Designing a minibinder against a Kushneria DUF1499 protein

The target was a DUF1499 domain-containing protein from Kushneria, possibly one domain of the full protein.

Target sequence: MRRRPILPGGWRSWRLWPLLVMIAWLCGCATASMPAEPRVEPFQASARQVLAATQATLAERGFVILYGDQTLGRLTAEYPGRPALTLDARVIDEATGSRLSVTGRRGSQGLAPPELDNLMTAIHERLGEGIFSSPGS

Starting sequence of the 85-residue binder: DNFISLGVRNDDGSYVNVFIDEEEGTITIYSSRPIEDLDEFAEKLKELLEEYDYEEYKDELKKIFDKYRKDGKNRPTYTFSYSNQ

Computed backbone of the complex, before any changes:
Amino acid sequence: MRRRPILPGGWRSWRLWPLLVMIAWLCGCATASMPAEPRVEPFQASARQVLAATQATLAERGFVILYGDQTLGRLTAEYPGRPALTLDARVIDEATGSRLSVTGRRGSQGLAPPELDNLMTAIHERLGEGIFSSPGS
Amino acid sequence: DNFISLGVRNDDGSYVNVFIDEEEGTITIYSSRPIEDLDEFAEKLKELLEEYDYEEYKDELKKIFDKYRKDGKNRPTYTFSYSNQ
């Protein structure tokens, strides 16, 4: 009667499986301050025109434009307060027009997308796009 | 990258935003205060923009704004051309 046990390599690695599962679990959605989803809005105007209109609208409302770059399609603005309100806008060209995406934060708290509806309406009006989607204040 | 827009704020809450449109050859200023001697301010600003140093730009913009701003309630918008052509 012959028994030849096969010696598997790496015996310690299979005993580490529960640890790997626990590490993977800890790498999951444990982040406490998840940002709100961006408010996304299509425009007929080009990304350049939309970014310029966004800058102008925010500046007229008392925001300081911390950074704006039309080549990158990016804009960051801040309204003073305790805490400050920070907006991060991105705009990209599409086949027909462009798309604006704005994320807002008041301190570490993300703004809900509907809080940016008034801003989107103001930008459409500045561009003369005649959109009827936003209720007034 | 070229500067497209940049804003600065002072401790007293006054601010200025500078928007550069290279395709139209215009500079637009959104200011929290009226600007005295606007033609002179515009020339100082054009000189500043030739440097292209983003961090030095902010510090110098604050100095120029502080020198030419005056008290007032309105928030004026100024537009002028910087094209030499």

The site on the target comprised a helical face from R48 to R61, an adjoining strand from V64 to D69, and nearby residues including Q70, T71, E78 and P80. All structures and outcomes here were computed, and none was tested by experiment. Each candidate added mutations to the current lead, initially the starting binder, and was compared with it.

1. The first candidate combined S5->A and Y30->D. In the binder's first strand, S5 hydrogen-bonded to target Q55 and G68 and packed against I65, while Y30, in the third strand, rested on target A56, A59 and E60. The variant was predicted to bind far worse, and no reliable complex emerged. Replacing an aromatic ring with a carboxylate near target E60 may have been costly, but the two mutations could not be separated.

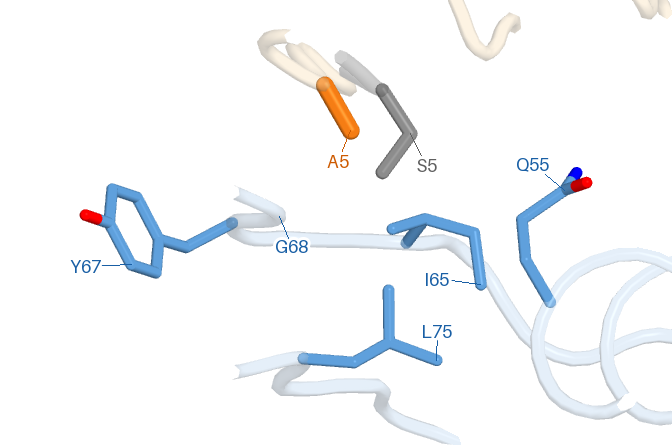
S5->A near target Q55, I65 and G68, with the old side chain gray, the new one orange and target residues blue. Dashes in these pictures mark polar contacts in a single prediction; the text follows the consensus of the predictions, so the two can differ.

2. Next came S5->Q with K58->R. S5 lay against the target's strand, and K58, in the binder's second helix, only grazed target L66. Calculations indicated that the pair strongly disfavored complex formation, leaving no dependable pose. Glutamine may have been too long for the space between the paired strands, although the arginine could also have contributed.

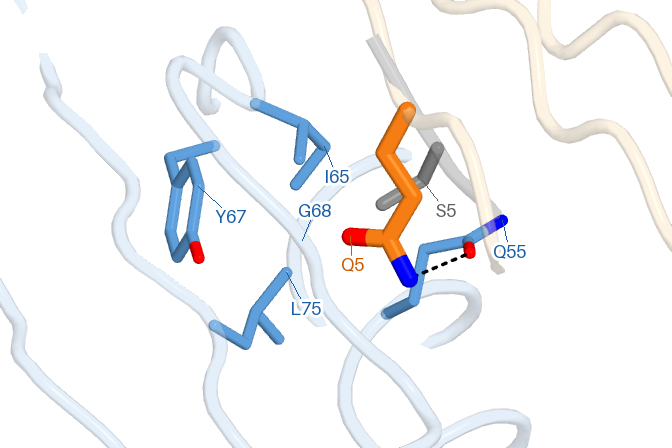
S5->Q near target Q55, I65 and G68.

3. I4->H changed a first-strand residue that packed against target D69 and Q70. Carrying it, the binder was predicted to be about as strong as the current lead, which was kept. The histidine merely brushed target G68 and D69, and binder D1 no longer sat near the like-charged target D69. The isoleucine's packing apparently mattered little, or its loss was offset.

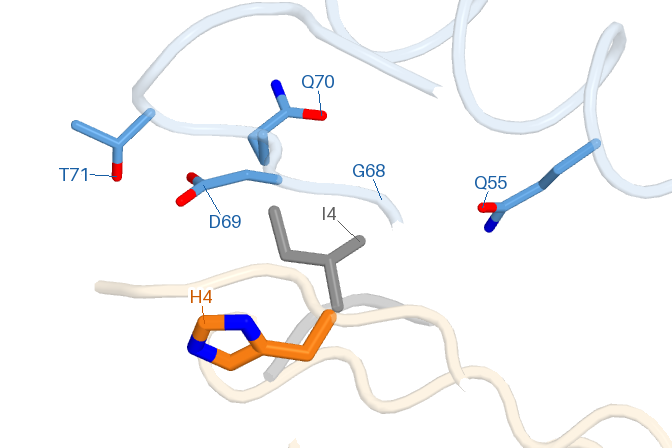
I4->H near target G68, D69 and Q70.

4. F19->I altered the second strand, where the phenylalanine covered target Q55, A56, A59 and I65. Scoring suggested poorer binding. Isoleucine reached only Q55, and binder R75 lost its hydrogen bond to the backbone of target E60. Small alanines leave a flat patch on a helix, which a broad ring probably covered better than a short, branched chain.

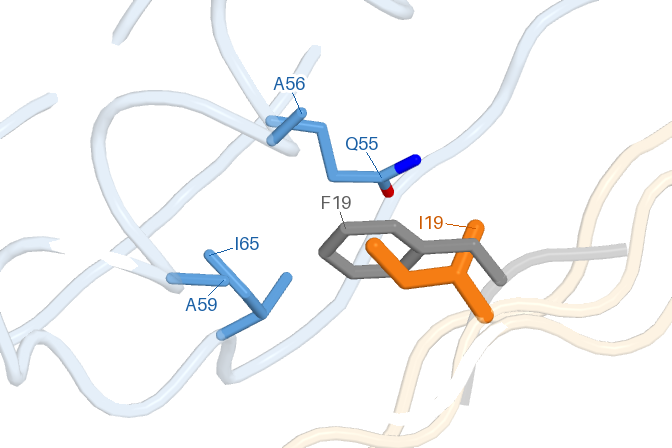
F19->I near target Q55, A56, A59 and I65.

5. Y15->L replaced a second-strand tyrosine that lay on target G62 and V64. The variant was expected to bind far less tightly than the current lead, and it had no convincing pose. Glycine exposes its backbone to a flat ring, so shape may have mattered more here than hydrophobicity alone.

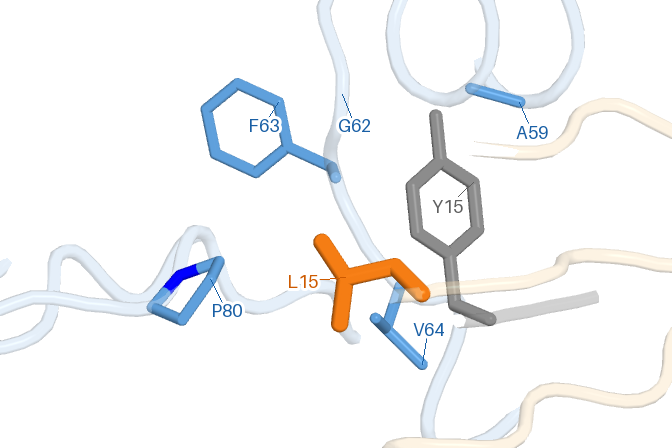
Y15->L near target G62, F63 and V64.

6. N17->T was paired with I29->V. N17, in the second strand, hydrogen-bonded to the backbone of target F63 and I65 and packed against A59, V64 and I65; third-strand I29 had no steady target contact. Predicted binding was far worse, with no reliable placement. An asparagine amide can both donate and accept backbone hydrogen bonds, which the shorter threonine probably could not reproduce, though I29->V might also have loosened the fold.

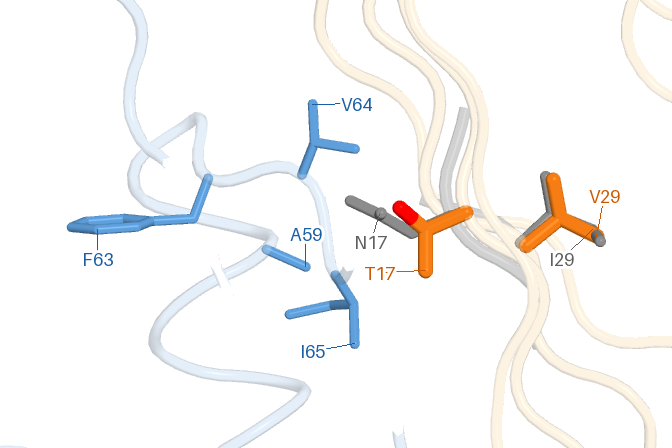
N17->T and I29->V, with target A59, F63, V64 and I65.

7. F19->S removed the ring covering target Q55, A56, A59 and I65. Calculations indicated that this disfavored complex formation. Serine formed a hydrogen bond to Q55 but kept none of the packing. As with isoleucine, lost coverage of the helix was the likely cost, and the polar contact did not repay it.

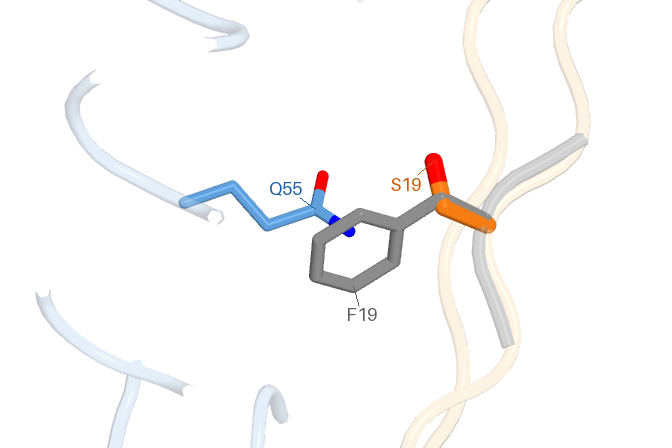
F19->S beside target Q55.

8. G7->L added a side chain in the first strand, where the glycine's backbone hydrogen-bonded to that of target I65. Carrying it, the binder was predicted to be far weaker than the current lead, and no trustworthy complex was obtained. Leucine probably crowded a place where the two backbones had to approach closely.

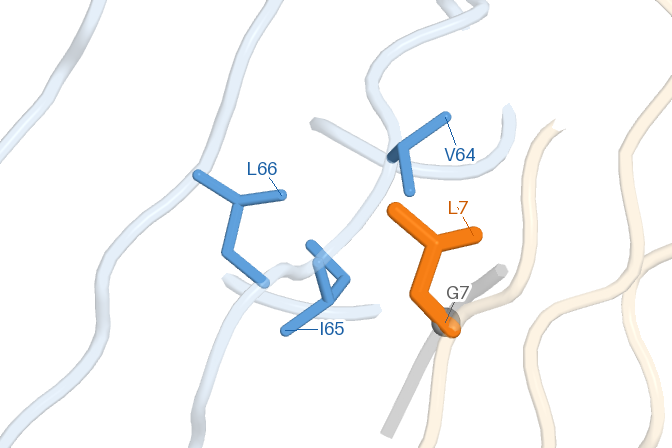
G7->L near target V64, I65 and L66.

9. F3->W was combined with S5->A, both in the first strand. F3 had no steady target contact, while S5 touched target Q55, I65 and G68. Scoring suggested far better binding, and this became the current lead. W3 packed against target R48, L51, A52, G68, D69 and Q70, hydrogen-bonded to the R48 backbone and paired backbones with Q70. A5 packed on Q55 and kept the backbone bond to G68. The large indole, with its hydrogen-bond donor, plausibly anchored the binder between helix and strand, though neither mutation was tested alone. Alanine was evidently acceptable here, casting more suspicion on Y30->D in candidate 1.

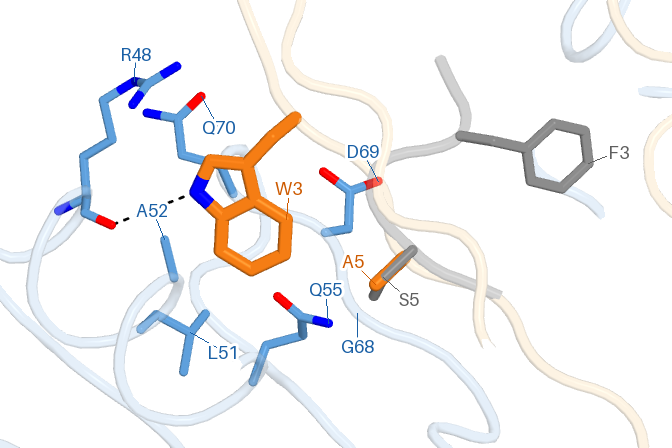
F3->W and S5->A, with target R48, L51, A52, Q55, G68, D69 and Q70.

10. L6->G came with Y54->Q. First-strand L6 packed against target Y67, whereas Y54, in the second helix, had no steady target contact in this lead. The variant was expected to bind far less tightly. G6 only grazed target I65, Q54 made no lasting contact, and binder W3 and A5 lost their packing on target D69 and Q55, respectively. Flexible glycine may have weakened the strand, and losing the tyrosine may have disturbed the fold.

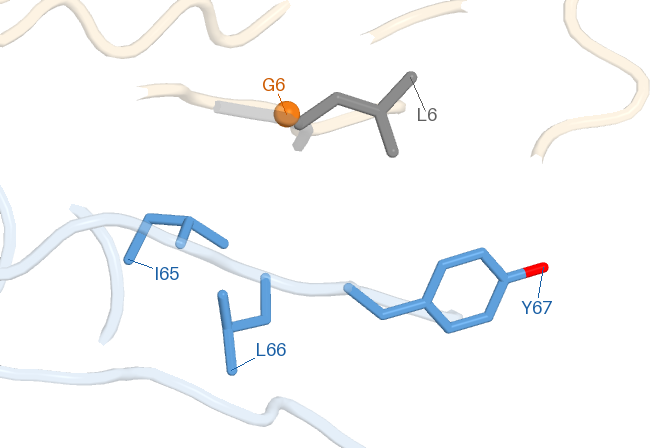
L6->G near target I65, L66 and Y67.

11. E23->K reversed the charge of a loop residue that packed against target R48 and formed a salt bridge with it. The variant was predicted to bind better and became the current lead. K23 still packed on R48, but now placed like charges together. These contacts did not explain the gain, though the salt bridge was evidently dispensable.

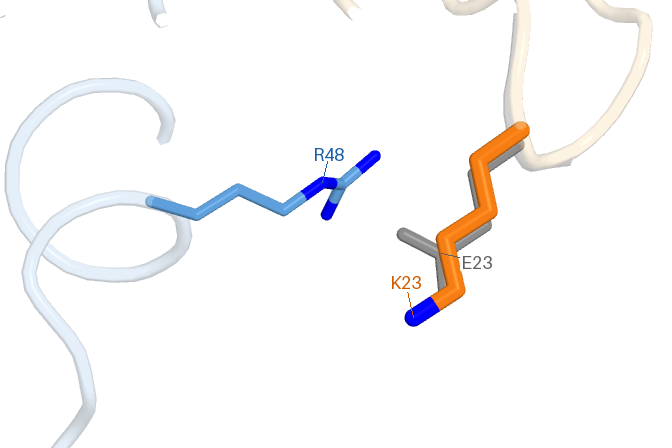
E23->K beside target R48.

12. W3->E was joined by F19->T. W3 sat between the target's helix and strand, and F19 now packed against target A52 and Q55. Calculations indicated that the pair strongly disfavored complex formation, and no credible pose remained. Removing both rings probably stripped away much of the nonpolar interface, and glutamate would have put a negative charge near target D69.

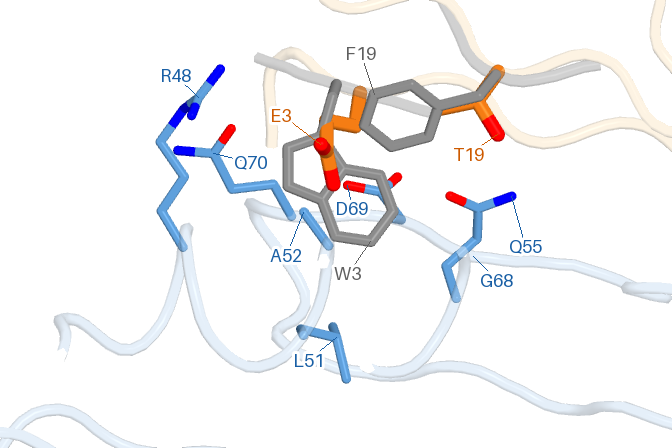
W3->E and F19->T, with target R48, L51, A52, Q55, D69 and Q70.

13. L6->I exchanged a leucine that, in this lead, only brushed target I65 and L66. Carrying it, the binder was predicted to be about as strong as the current lead, which was retained. Isoleucine made the same faint contacts, and binder Y54 gained a hydrogen bond to the backbone of target L66. Similar size and hydrophobicity probably made the two interchangeable in this setting.

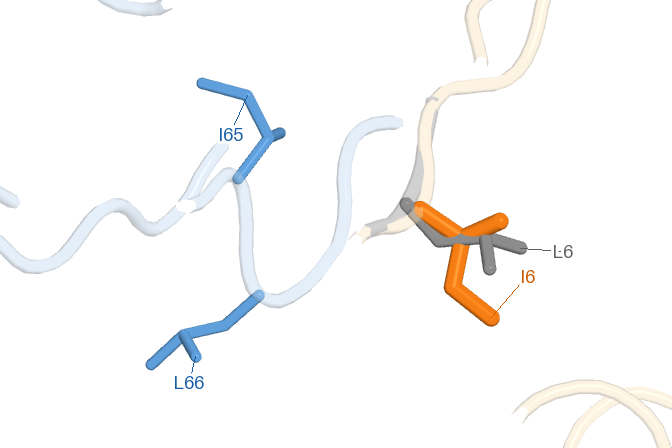
L6->I near target I65 and L66.

14. P76->Q changed a loop proline with no steady target contact. Scoring suggested better binding, and the candidate became the current lead. Q76 packed against target E60 and hydrogen-bonded to its backbone. Elsewhere, binder A5 gained packing on target I65, and binder Y52 on target Y67. A longer, polar side chain apparently reached the end of the target helix, which proline could not.

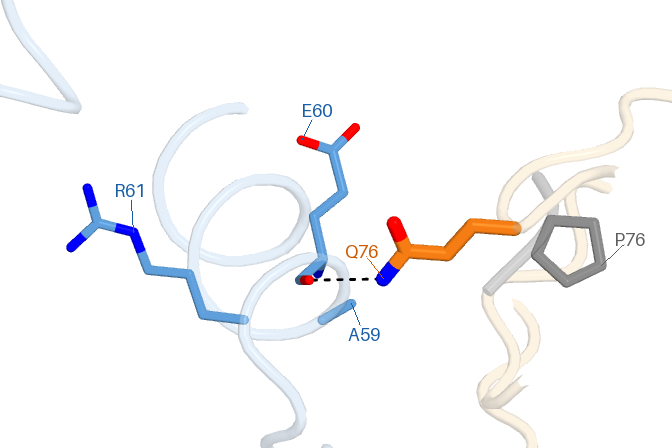
P76->Q near target A59, E60 and R61.

15. L6->I was tried with L38->E. In this lead L6 packed against target Y67, while L38, in the first helix, had no steady target contact. The variant was expected to bind less tightly. I6 only grazed target I65, and E38 made no lasting contact. Binder Y54 replaced Y52 against target Y67, and Q76 lost its hold on target E60. Since L6->I had been neutral earlier, the new charge may have unsettled the binder's helix, but the lead had changed in between.

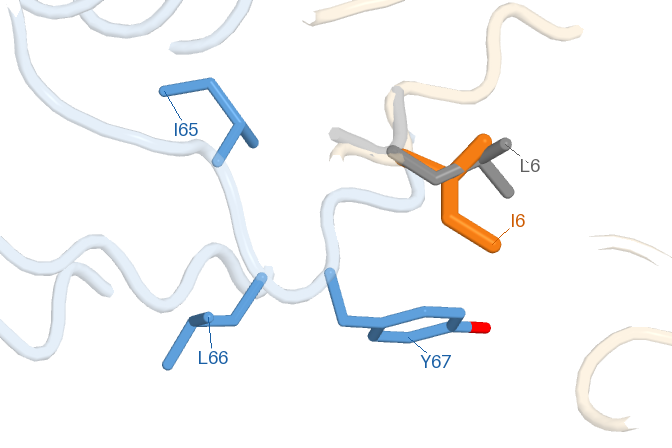
L6->I near target I65, L66 and Y67.

16. F19->R was paired with D39->K. F19 rested on target A52 and Q55, and first-helix D39 had no steady target contact. Predicted binding was worse. R19 packed on both residues and hydrogen-bonded to Q55 and the A52 backbone, while K39 stayed out of contact. Among other shifts, binder W3 lost its bond to the target R48 backbone and its packing on D69, and A5 left target I65. Arginine may have gained local contacts at its neighbors' expense, although D39->K was not tested separately.

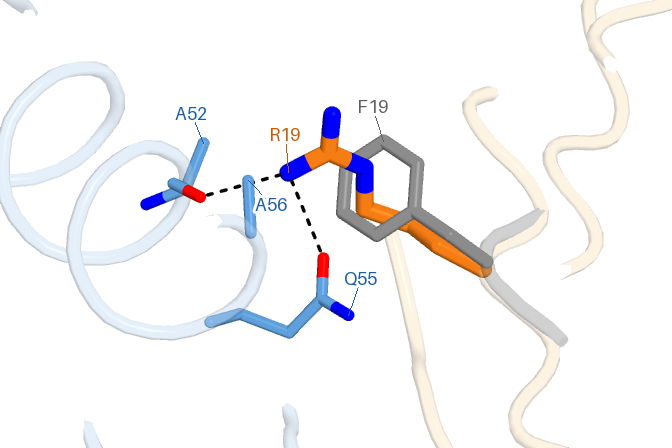
F19->R near target A52, Q55 and A56.

17. L6->I was combined with K73->D. L6 packed against target Y67, and loop residue K73 had no steady target contact. Calculations indicated that the pair disfavored complex formation. The pose shifted, leaving I6 brushing target I65 and L66 and D73 out of contact. Binder I4 and Y54 gained contacts, but Y52 left target Y67 and Q76 left target E60. Either mutation could have driven the rearrangement.

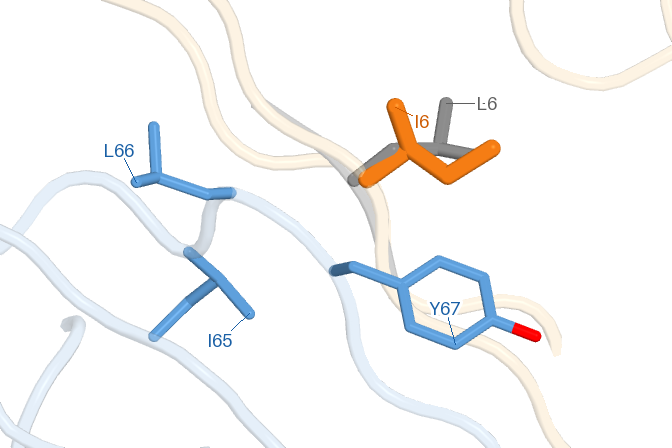
L6->I near target I65, L66 and Y67.

18. K73->D was made alone, at the same loop position without steady target contact. Carrying it, the binder was predicted to be weaker than the current lead. D73 made no lasting contact, and although binder K58 gained a hydrogen bond to the target L66 backbone, Y52 and Q76 again lost their contacts. This mutation could therefore account for the decline in candidate 17, perhaps by repositioning the loop that carried Q76.

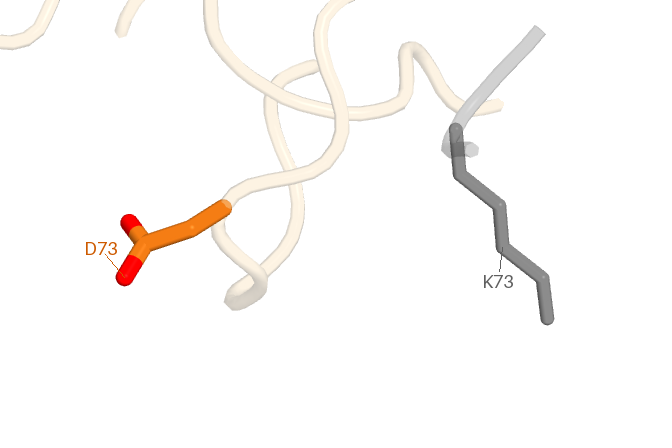
K73->D, with no target residue close enough to be drawn.

The best design was candidate 14, carrying F3->W, S5->A, E23->K and P76->Q. Its interface was modelled with confidence, and it was predicted to bind far better than the starting binder.

Final sequence: DNWIALGVRNDDGSYVNVFIDEKEGTITIYSSRPIEDLDEFAEKLKELLEEYDYEEYKDELKKIFDKYRKDGKNRQTYTFSYSNQ

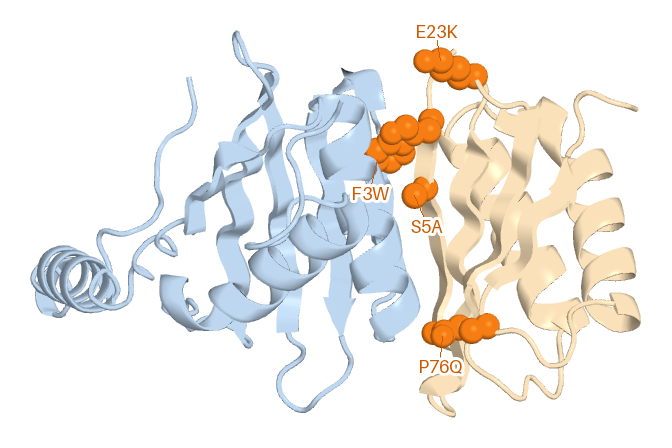
The final complex, with the target pale blue, the binder pale orange and side chains that differ from the start as orange spheres.

Overall, the predictions favored a binder strand paired with the target's strand, with backbone hydrogen bonds from binder positions 3, 5 and 7 to target Q70, G68 and I65. The preferred combination was tryptophan at 3, between the target's helix and strand, a small residue at 5, leucine or a similar hydrophobe at 6, and glycine at 7. Aromatic rings at 15 and 19, and probably 30, suited the flat glycine and alanine patches, while asparagine at 17 met the exposed target backbone. At the edges, glutamine at 76 reached target E60, and lysine was preferred to glutamate at 23 for unclear reasons.

The predictions argued against bulk at 7 and probably 5, against trading interface rings for smaller or polar side chains, and against aspartate at 73, even though that position made no steady contact with the target.